The starting design is an antibody Fv directed at a prophage integrase from Gammaproteobacteria, or possibly one domain of it.

Target sequence: MALTDAKIRAAKPTDKAYKLTDGAGMFLLVHPNGSRYWRLRYRILGKEKTLALGVYPEVSLSEARTKRDEARKLISEGVDPCETEKS

Starting design: VH: QVQLVQSGAEVKKPGASVKVSCKASGYTFTGDTINWMRQAPGQGLEWMGWINAGTGETTYADKFQGRVTFTLDTSISTAYMELSRLRSDDTAVYYCARLPTGSLRPTHAFDIWGQGTLVTVSS VL: DVVMTQSPLSLPVTLGQPASISCRSSQSLLDLEGNNLLHWYLQKPGQSPQLLIYLASNRASGVPDRFSGSGSGTDFTLKISRVEAEDVGVYYCMQTLSRPFTFGQGTKLEIK

The two are predicted to dock like this:
């Protein structure tokens, strides 16, 4: 169930955070603080983790998909992208 | 230097409106939300809502719905809060504060506050 | 609405002694990503609030390490290991998990 720019623009913040799924573990987190965060949920070595991909609209849907695909390639190679997320 | 500078104190009569400005400097204004709070004399803090500086989206606490309007002038990096149909219990210091954006791991907190604007409503 | 309850509301402390402030929320403040969306502010006399602690336990830039935050879910604590004169003011906890965003009543810290 893939996102579109129209669906993202129509999605409004509510009292609590909610997810809009794009696919392959990526979703947009719509937050009551007014921000929208790109996230990638994945598993590595039996652990479930979430990678931050950026903030909409500064990171567009297409840019987020590119970042997702790059991160998933690292995961398939056994590299944890969260370990390179900071400093 | 990152800062939010608010307009000066206002004295109003009941039934009037007030518009408080909040000018940002030292950072990219369009990348965050501007949140508005108020604090009545000797009392605690109350959240009034936010405006998204990048999209113009607004949300208002139910208590203020229908009386408060948030607007922007992005050309001068300024947010505005207008409160109408003032009454004496609207006397308070009004604050703007930013919730920073652009971080991969956001704080979700208000890190920079304006200096506050006293609005006094008296007959 | 999420109700934030602080205790004590008044906290007289001797200089150099530790201080502890409790904040309890009517609902869990854990978000979908496992972060506690609970923050601590200090409002010094005559000033606007300033951020001390975000996400329950992270010190904001420039905040001395004598301040620490802990807790999860509904119960949170701010500790000051050694109170200094500049620590006087009103401390607020605040949640940003759910609208409306809400503050505790405040804890007034005074030197006795």
């Amino acid at each position: 169930m893939a996102l579109t720019d129209a669906k993202i623009r129509a999605a409004k913040p509510t009292d609590k955070a909610y997810k809009l799924t794009d696919g392959a573990g990526m979703f947009l987190l719509v937050h009551p603080n007014g921000s929208r965060y790109w996230r990638l949920r994945y598993r590595i070595l039996g652990k479930e983790k979430t990678l931050a991909l950026g903030v909409y609209p500064e990171v567009s849907l297409s840019e987020a998909r590119t970042k997702r695909d790059e991160a998933r390639k690292l995961i398939s190679e056994g590299v944890d992208p969260c370990e390179t997320e900071k400093s | 230097q990152v800062q939010l500078v608010q307009s000066g104190a206002e004295v109003k009569k009941p039934g009037a409106s007030v518009k408080v400005s909040c000018k940002a400097s030292g950072y990219t204004f369009t990348g965050d939300t501007i949140n508005w709070m108020r604090q009545a004399p000797g009392q605690g803090l109350e959240w009034m809502g936010w405006i998204n500086a990048g999209t113009g989206e607004t949300t208002y606490a139910d208590k203020f719905q229908g009386r408060v309007t948030f607007t922007l002038d992005t050309s001068i990096s300024t947010a505005y809060m207008e409160l109408s149909r003032l009454r004496s219990d609207d006397t308070a210091v009004y604050y703007c504060a930013r919730l920073p954006t652009g971080s991969l791991r956001p704080t979700h907190a208000f890190d920079i506050w304006g200096q506050g604007t006293l609005v006094t409503v008296s007959s | 609405d999420v109700v934030m309850t602080q205790s004590p509301l008044s906290l007289p402390v001797t200089l150099g002694q530790p201080a502890s402030i409790s904040c309890r929320s009517s609902q869990s403040l854990l978000d979908l990503e496992g972060n506690n969306l609970l923050h601590w502010y200090l409002q010094k006399p005559g000033q606007s609030p300033q951020l001390l602690i975000y996400l329950a336990s992270n010190r904001a830039s420039g905040v001395p390490d004598r301040f620490s935050g802990s807790g999860s879910g509904t119960d949170f604590t701010l500790k000051i290991s050694r109170v200094e004169a500049e620590d006087v003011g009103v401390y607020y906890c605040m949640q940003t998990l759910s609208r409306p965003f809400t503050f505790g009543q405040g804890t007034k810290l005074e030197i006795k």

Binder residues are marked HC (heavy chain) or LC (light chain) and numbered sequentially along each chain; unmarked residues belong to the target. All structures and outcomes are computed, and none has been tested experimentally.

The Fv gathers HC T33, HC W50, HC L99, HC H108 and LC F101 around target residues P32 to G34. Alongside, LC S98 and LC R99 hydrogen-bond to the backbone of the loop spanning P13 to D15. Salt bridges join HC E57 to R36, LC E33 to R39 and LC R99 to D15.

## Design 1: LC L37Q and LC L97V

LC L37 in CDR-L1 grazes H31, while LC L97 in CDR-L3 brushes D15, K16 and P32. Replacing both is predicted to improve binding, and the edits are carried forward. The glutamine hydrogen-bonds to H31 and the valine remains peripheral. The new bond may help, but neither edit is tested alone.

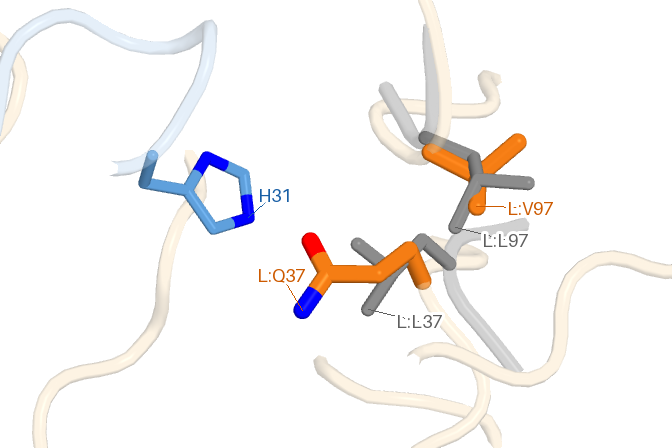
LC L97V and LC L37Q with target H31, showing old side chains in gray, new ones in orange and target residues in blue. The close-ups each come from a single predicted structure, whose polar contacts are dashed; a bond that most other predictions lack is treated as absent in the text.

## Design 2: LC E33D and LC F101R

LC E33 lies against L29 and pairs with R39; LC F101 covers P32 and N33. The variant scores far below the best design so far and cannot be placed reliably on the target. Possibly aspartate is too short for R39, or arginine is ill suited to the phenylalanine's site.

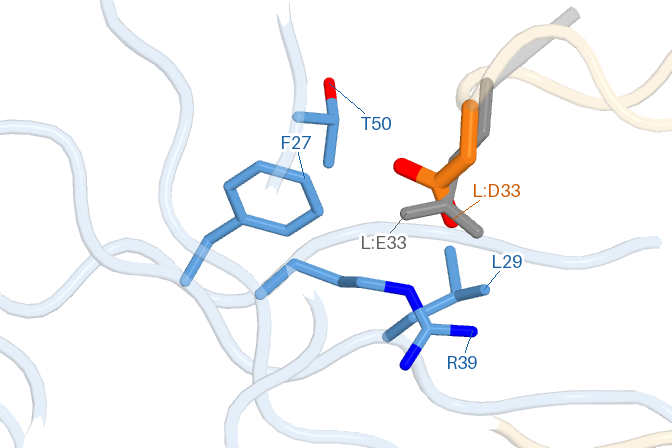
LC E33D, overlaid on the earlier pose, with target F27, L29, R39 and T50.

## Design 3: HC T33Q and HC E57M

HC T33 bonds to the N33 backbone and touches G34, while HC E57 meets P13 and R36. These edits are predicted to diminish binding. Glutamine keeps the backbone bond but leaves G34, and methionine keeps P13 but cannot form the R36 salt bridge. Either loss could matter.

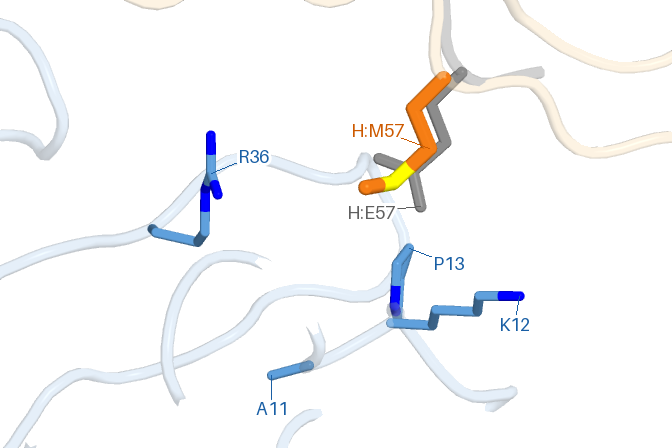
HC E57M with target A11, K12, P13 and R36.

## Design 4: LC E33W and LC R99Y

Aromatic rings replace LC E33, the partner of R39, and LC R99, which contacts T14, D15 and P32. The design is predicted to bind far worse. No dependable pose emerges, so lost charge pairing and excess bulk are only possible explanations.

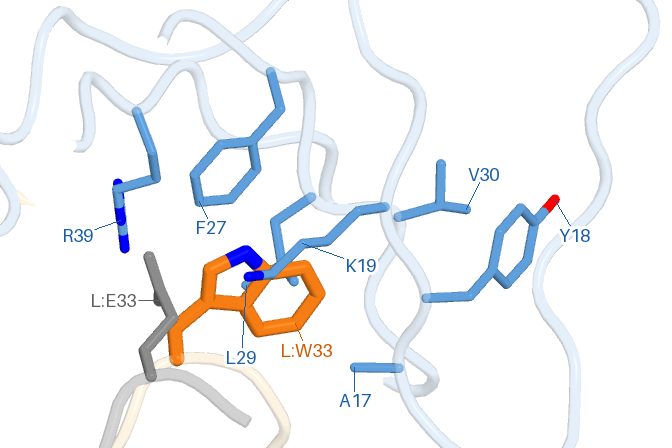
LC E33W, overlaid on the earlier pose, with target residues including K19, L29 and R39.

## Design 5: HC G102R and LC R99K

HC G102 in CDR-H3 just reaches E58, and LC R99 bonds to T14 and D15. The pair of edits is predicted to impair binding. HC R102 gains a salt bridge to E58, but LC K99 lacks the D15 salt bridge and T14 hydrogen bond. HC T33 and LC S98 also lose bonds to the target backbone, suggesting that a wider disturbance outweighs the gain.

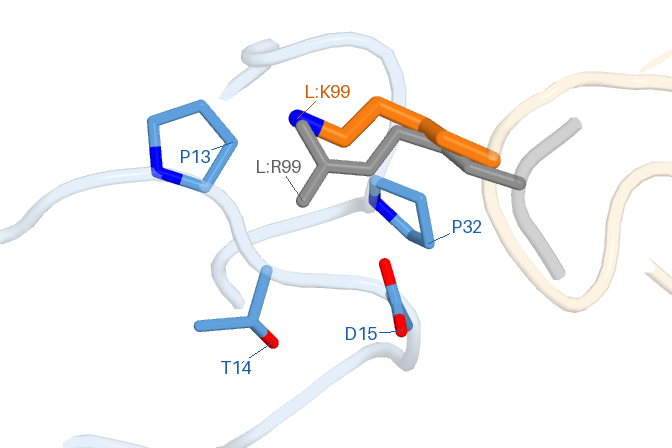
LC R99K with target P13, T14, D15 and P32.

## Design 6: HC T55N and LC R99L

HC T55 in CDR-H2 has no lasting contact, whereas LC R99 engages T14, D15 and P32. This variant scores above design 1 and becomes the best design so far. Leucine retains the main-chain bond to D15 and rests against D15 and P32. HC N55 brushes R36, and HC E57 gains a salt bridge to K12. A positive charge thus appears dispensable at LC 99, where nonpolar packing may suffice.

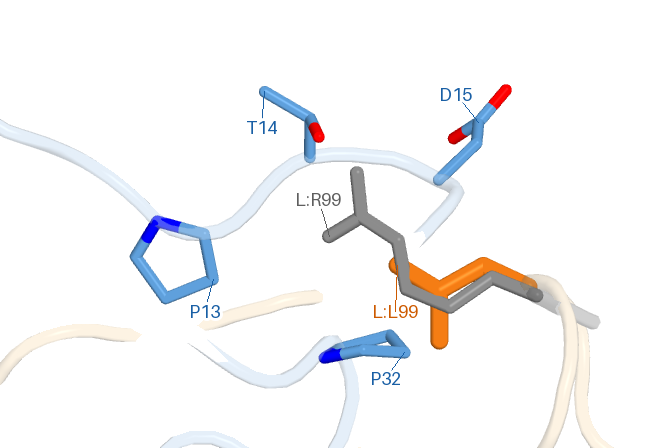
LC R99L with target P13, T14, D15 and P32.

## Design 7: HC N55Y and HC L99G

HC N55 skims R36, and HC L99 in CDR-H3 presses on N33. The edits are predicted to diminish binding sharply. Tyrosine reaches Y56 and P57, but glycine leaves N33, and HC T33 loses its hold on N33 and G34. Added contact at the edge probably cannot offset a gap at the centre.

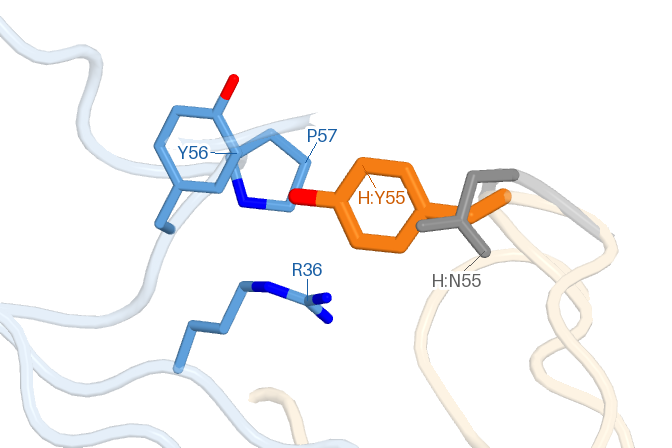
HC N55Y with target R36, Y56 and P57.

## Design 8: HC N55M and LC Q27E

HC N55 and LC Q27 make glancing contact with R36 and K16, respectively. Predicted binding is essentially unchanged, and design 6 is retained. Methionine lies against R9, R36, Y56 and P57, and glutamate pairs with K16. These gains may be cancelled by HC T33 losing N33 and G34.

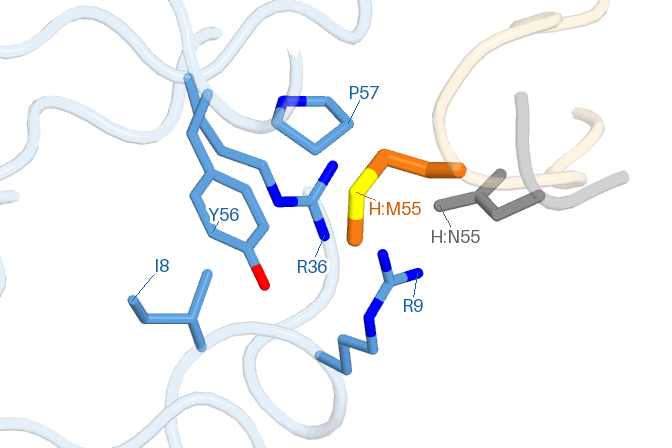
HC N55M with target I8, R9, R36, Y56 and P57.

## Design 9: HC W50M and LC Q37Y

HC W50 spans P13, N33 and G34 and bonds to the P32 backbone; LC Q37 bonds to H31. The result scores far below design 6, with no trustworthy placement. Methionine lacks tryptophan's broad ring and hydrogen-bond donor, a plausible cause, though the tyrosine could also crowd H31.

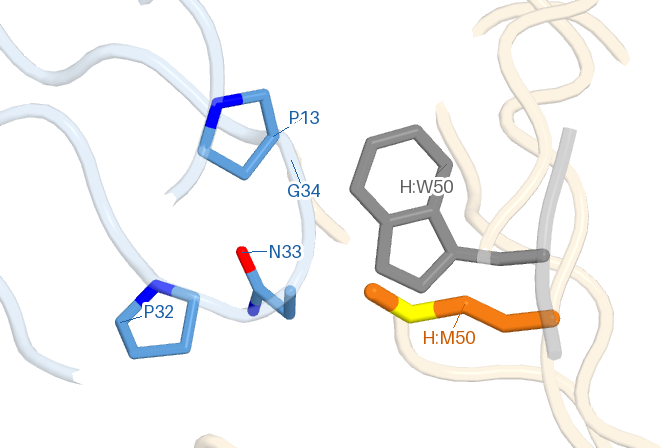
HC W50M with target P13, P32, N33 and G34.

## Design 10: HC T33R and LC F101L

HC T33 contacts N33 and G34, and LC F101 contacts P32 and N33. With both replaced, the Fv is predicted to bind worse. Arginine keeps the N33 bond and adds one to S35, but leucine makes no stable contact. HC W50 and HC N52 lose their bonds to the target backbone, suggesting a shifted fit.

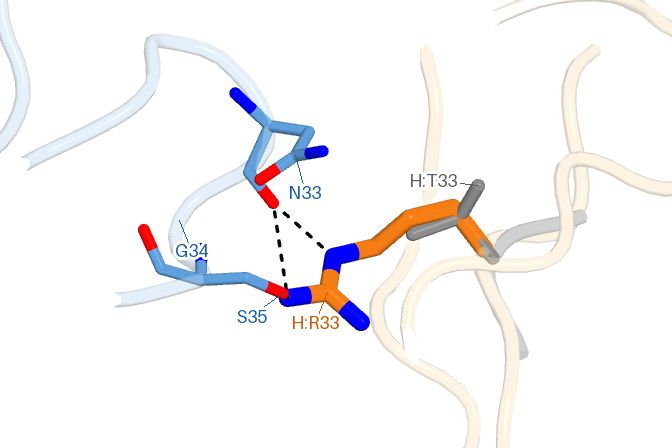
HC T33R with target N33, G34 and S35, the old binder overlaid on the new pose.

## Design 11: HC T33Q and LC V97Q

Glutamines replace HC T33, beside N33 and G34, and LC V97, loosely touching D15, K16 and P32. This is predicted to impair binding severely. HC Q33 again holds N33 without G34, and HC N52 loses its G34 bond, while LC Q97 stays peripheral. A longer side chain at HC 33 may unsettle the fit around G34.

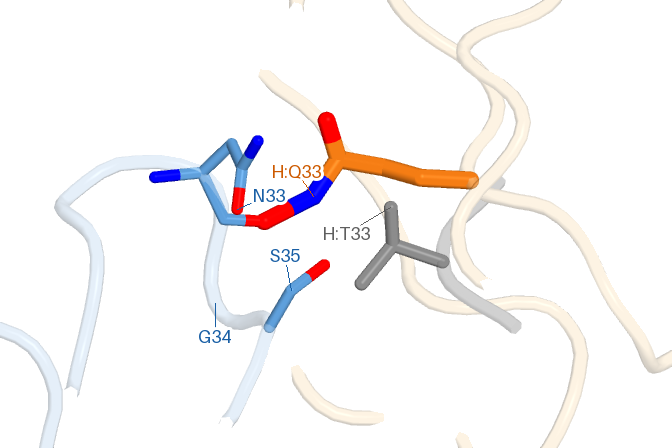
HC T33Q with target N33, G34 and S35.

## Design 12: HC L99F and HC L104Q

HC L99 sits against N33, and HC L104 grazes A52 and E85. The design scores about level with design 6 and is not kept. Phenylalanine preserves the N33 contact, while glutamine only skims R39 and A52 to G54. HC 99 apparently accepts another large hydrophobic residue.

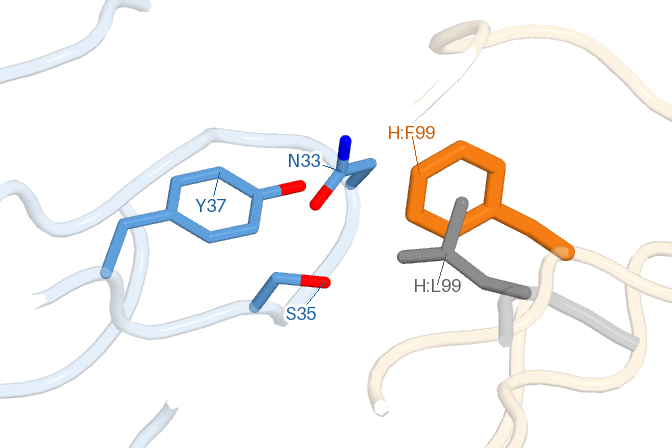
HC L99F with target N33, S35 and Y37.

## Design 13: LC Q27Y and LC F101H

LC Q27 lightly meets K16, and LC F101 covers P32 and N33. The variant is predicted to bind worse. Tyrosine settles against K16, but histidine retains only P32. Its smaller, more polar ring may fill this site less well.

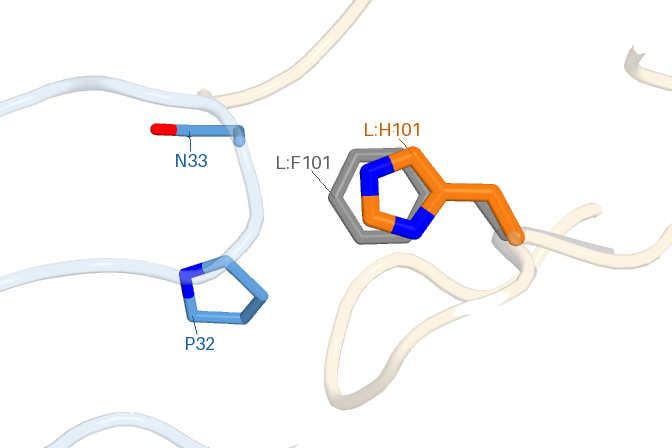
LC F101H with target P32 and N33.

## Design 14: LC L99V and LC F101I

Both old residues touch P32, with LC L99 also on D15 and LC F101 on N33. The edits are predicted to diminish binding greatly. Valine keeps the main-chain bond to D15 but loses the packing there, and isoleucine scarcely reaches N33. These smaller, beta-branched side chains probably leave the site underfilled.

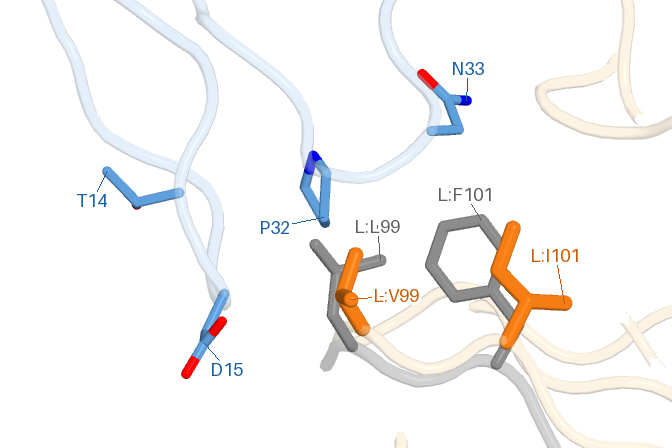
LC L99V and LC F101I with target T14, D15, P32 and N33.

## Design 15: HC G102N and LC Q37L

HC G102 brushes E58, and LC Q37, which reverts here to leucine, hydrogen-bonds to H31. Together the edits are predicted to boost binding, and both are carried forward. Asparagine lies against E58 and hydrogen-bonds to it. Leucine gives up the H31 bond, but HC H108 now contacts H31 and bonds to N33. Better seating of CDR-H3 may explain the gain.

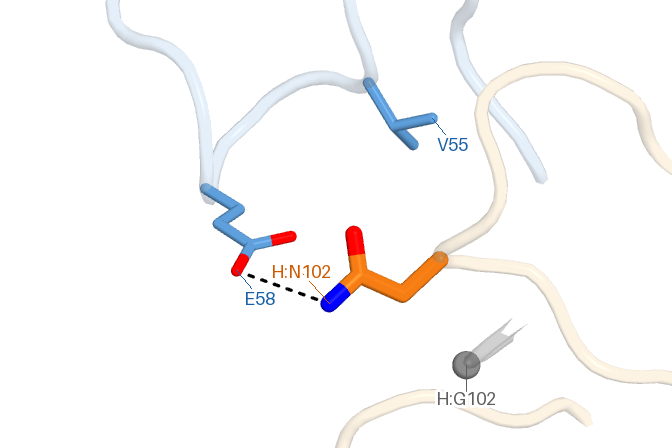
HC G102N with target V55 and E58, the old binder overlaid on the new pose.

## Design 16: HC T101I and HC N102G

HC T101 rests on S35, and HC N102 bonds to E58. Predicted binding hardly changes, so the edits are not kept. Isoleucine maintains the S35 contact, while glycine only grazes V55 and E58. Either the E58 bond contributes little or other changes compensate for its loss.

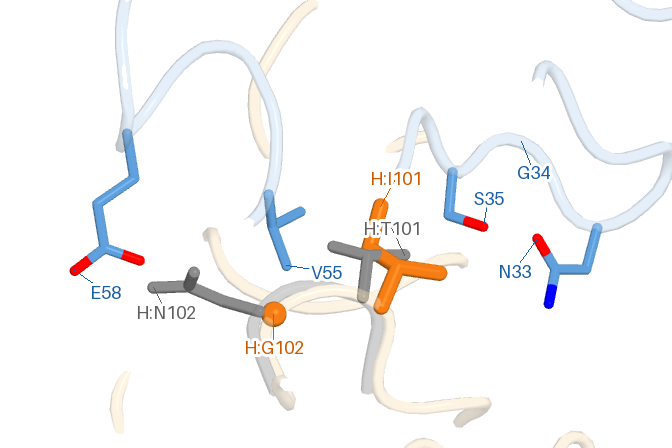
HC T101I and HC N102G with target N33, G34, S35, V55 and E58.

## The final design and what the predictions favor

Design 15 is the best overall: VH: QVQLVQSGAEVKKPGASVKVSCKASGYTFTGDTINWMRQAPGQGLEWMGWINAGNGETTYADKFQGRVTFTLDTSISTAYMELSRLRSDDTAVYYCARLPTNSLRPTHAFDIWGQGTLVTVSS VL: DVVMTQSPLSLPVTLGQPASISCRSSQSLLDLEGNNLLHWYLQKPGQSPQLLIYLASNRASGVPDRFSGSGSGTDFTLKISRVEAEDVGVYYCMQTVSLPFTFGQGTKLEIK

It differs from the start by HC T55N, HC G102N, LC L97V and LC R99L. It is predicted to bind far better, with moderate confidence in the modelled interface.

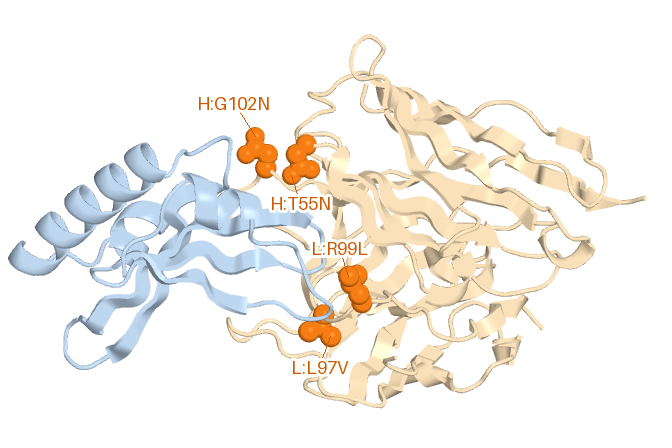
The final complex, with the target in pale blue, the binder in pale orange and side chains that differ from the start as orange spheres.

Because all edits come in pairs, preferences at single positions are inferences. The predictions favor close packing around P32 to G34: tryptophan at HC 50, phenylalanine at LC 101, and leucine or phenylalanine at HC 99, with a compact threonine at HC 33. They also favor leucine at LC 99 against D15 and P32. The best design keeps HC H108 on H31, N33 and Y37, and glutamates at HC 57 and LC 33 opposite R36 and R39. Asparagine at HC 102 suits E58 but appears optional.

The predictions disfavor designs that enlarge HC T33, strip the HC L99 side chain, or replace HC W50, LC F101 or either glutamate. Extra contacts at the rim, from HC 55 or LC 27, bring no predicted benefit when the hold on P32 to G34 loosens.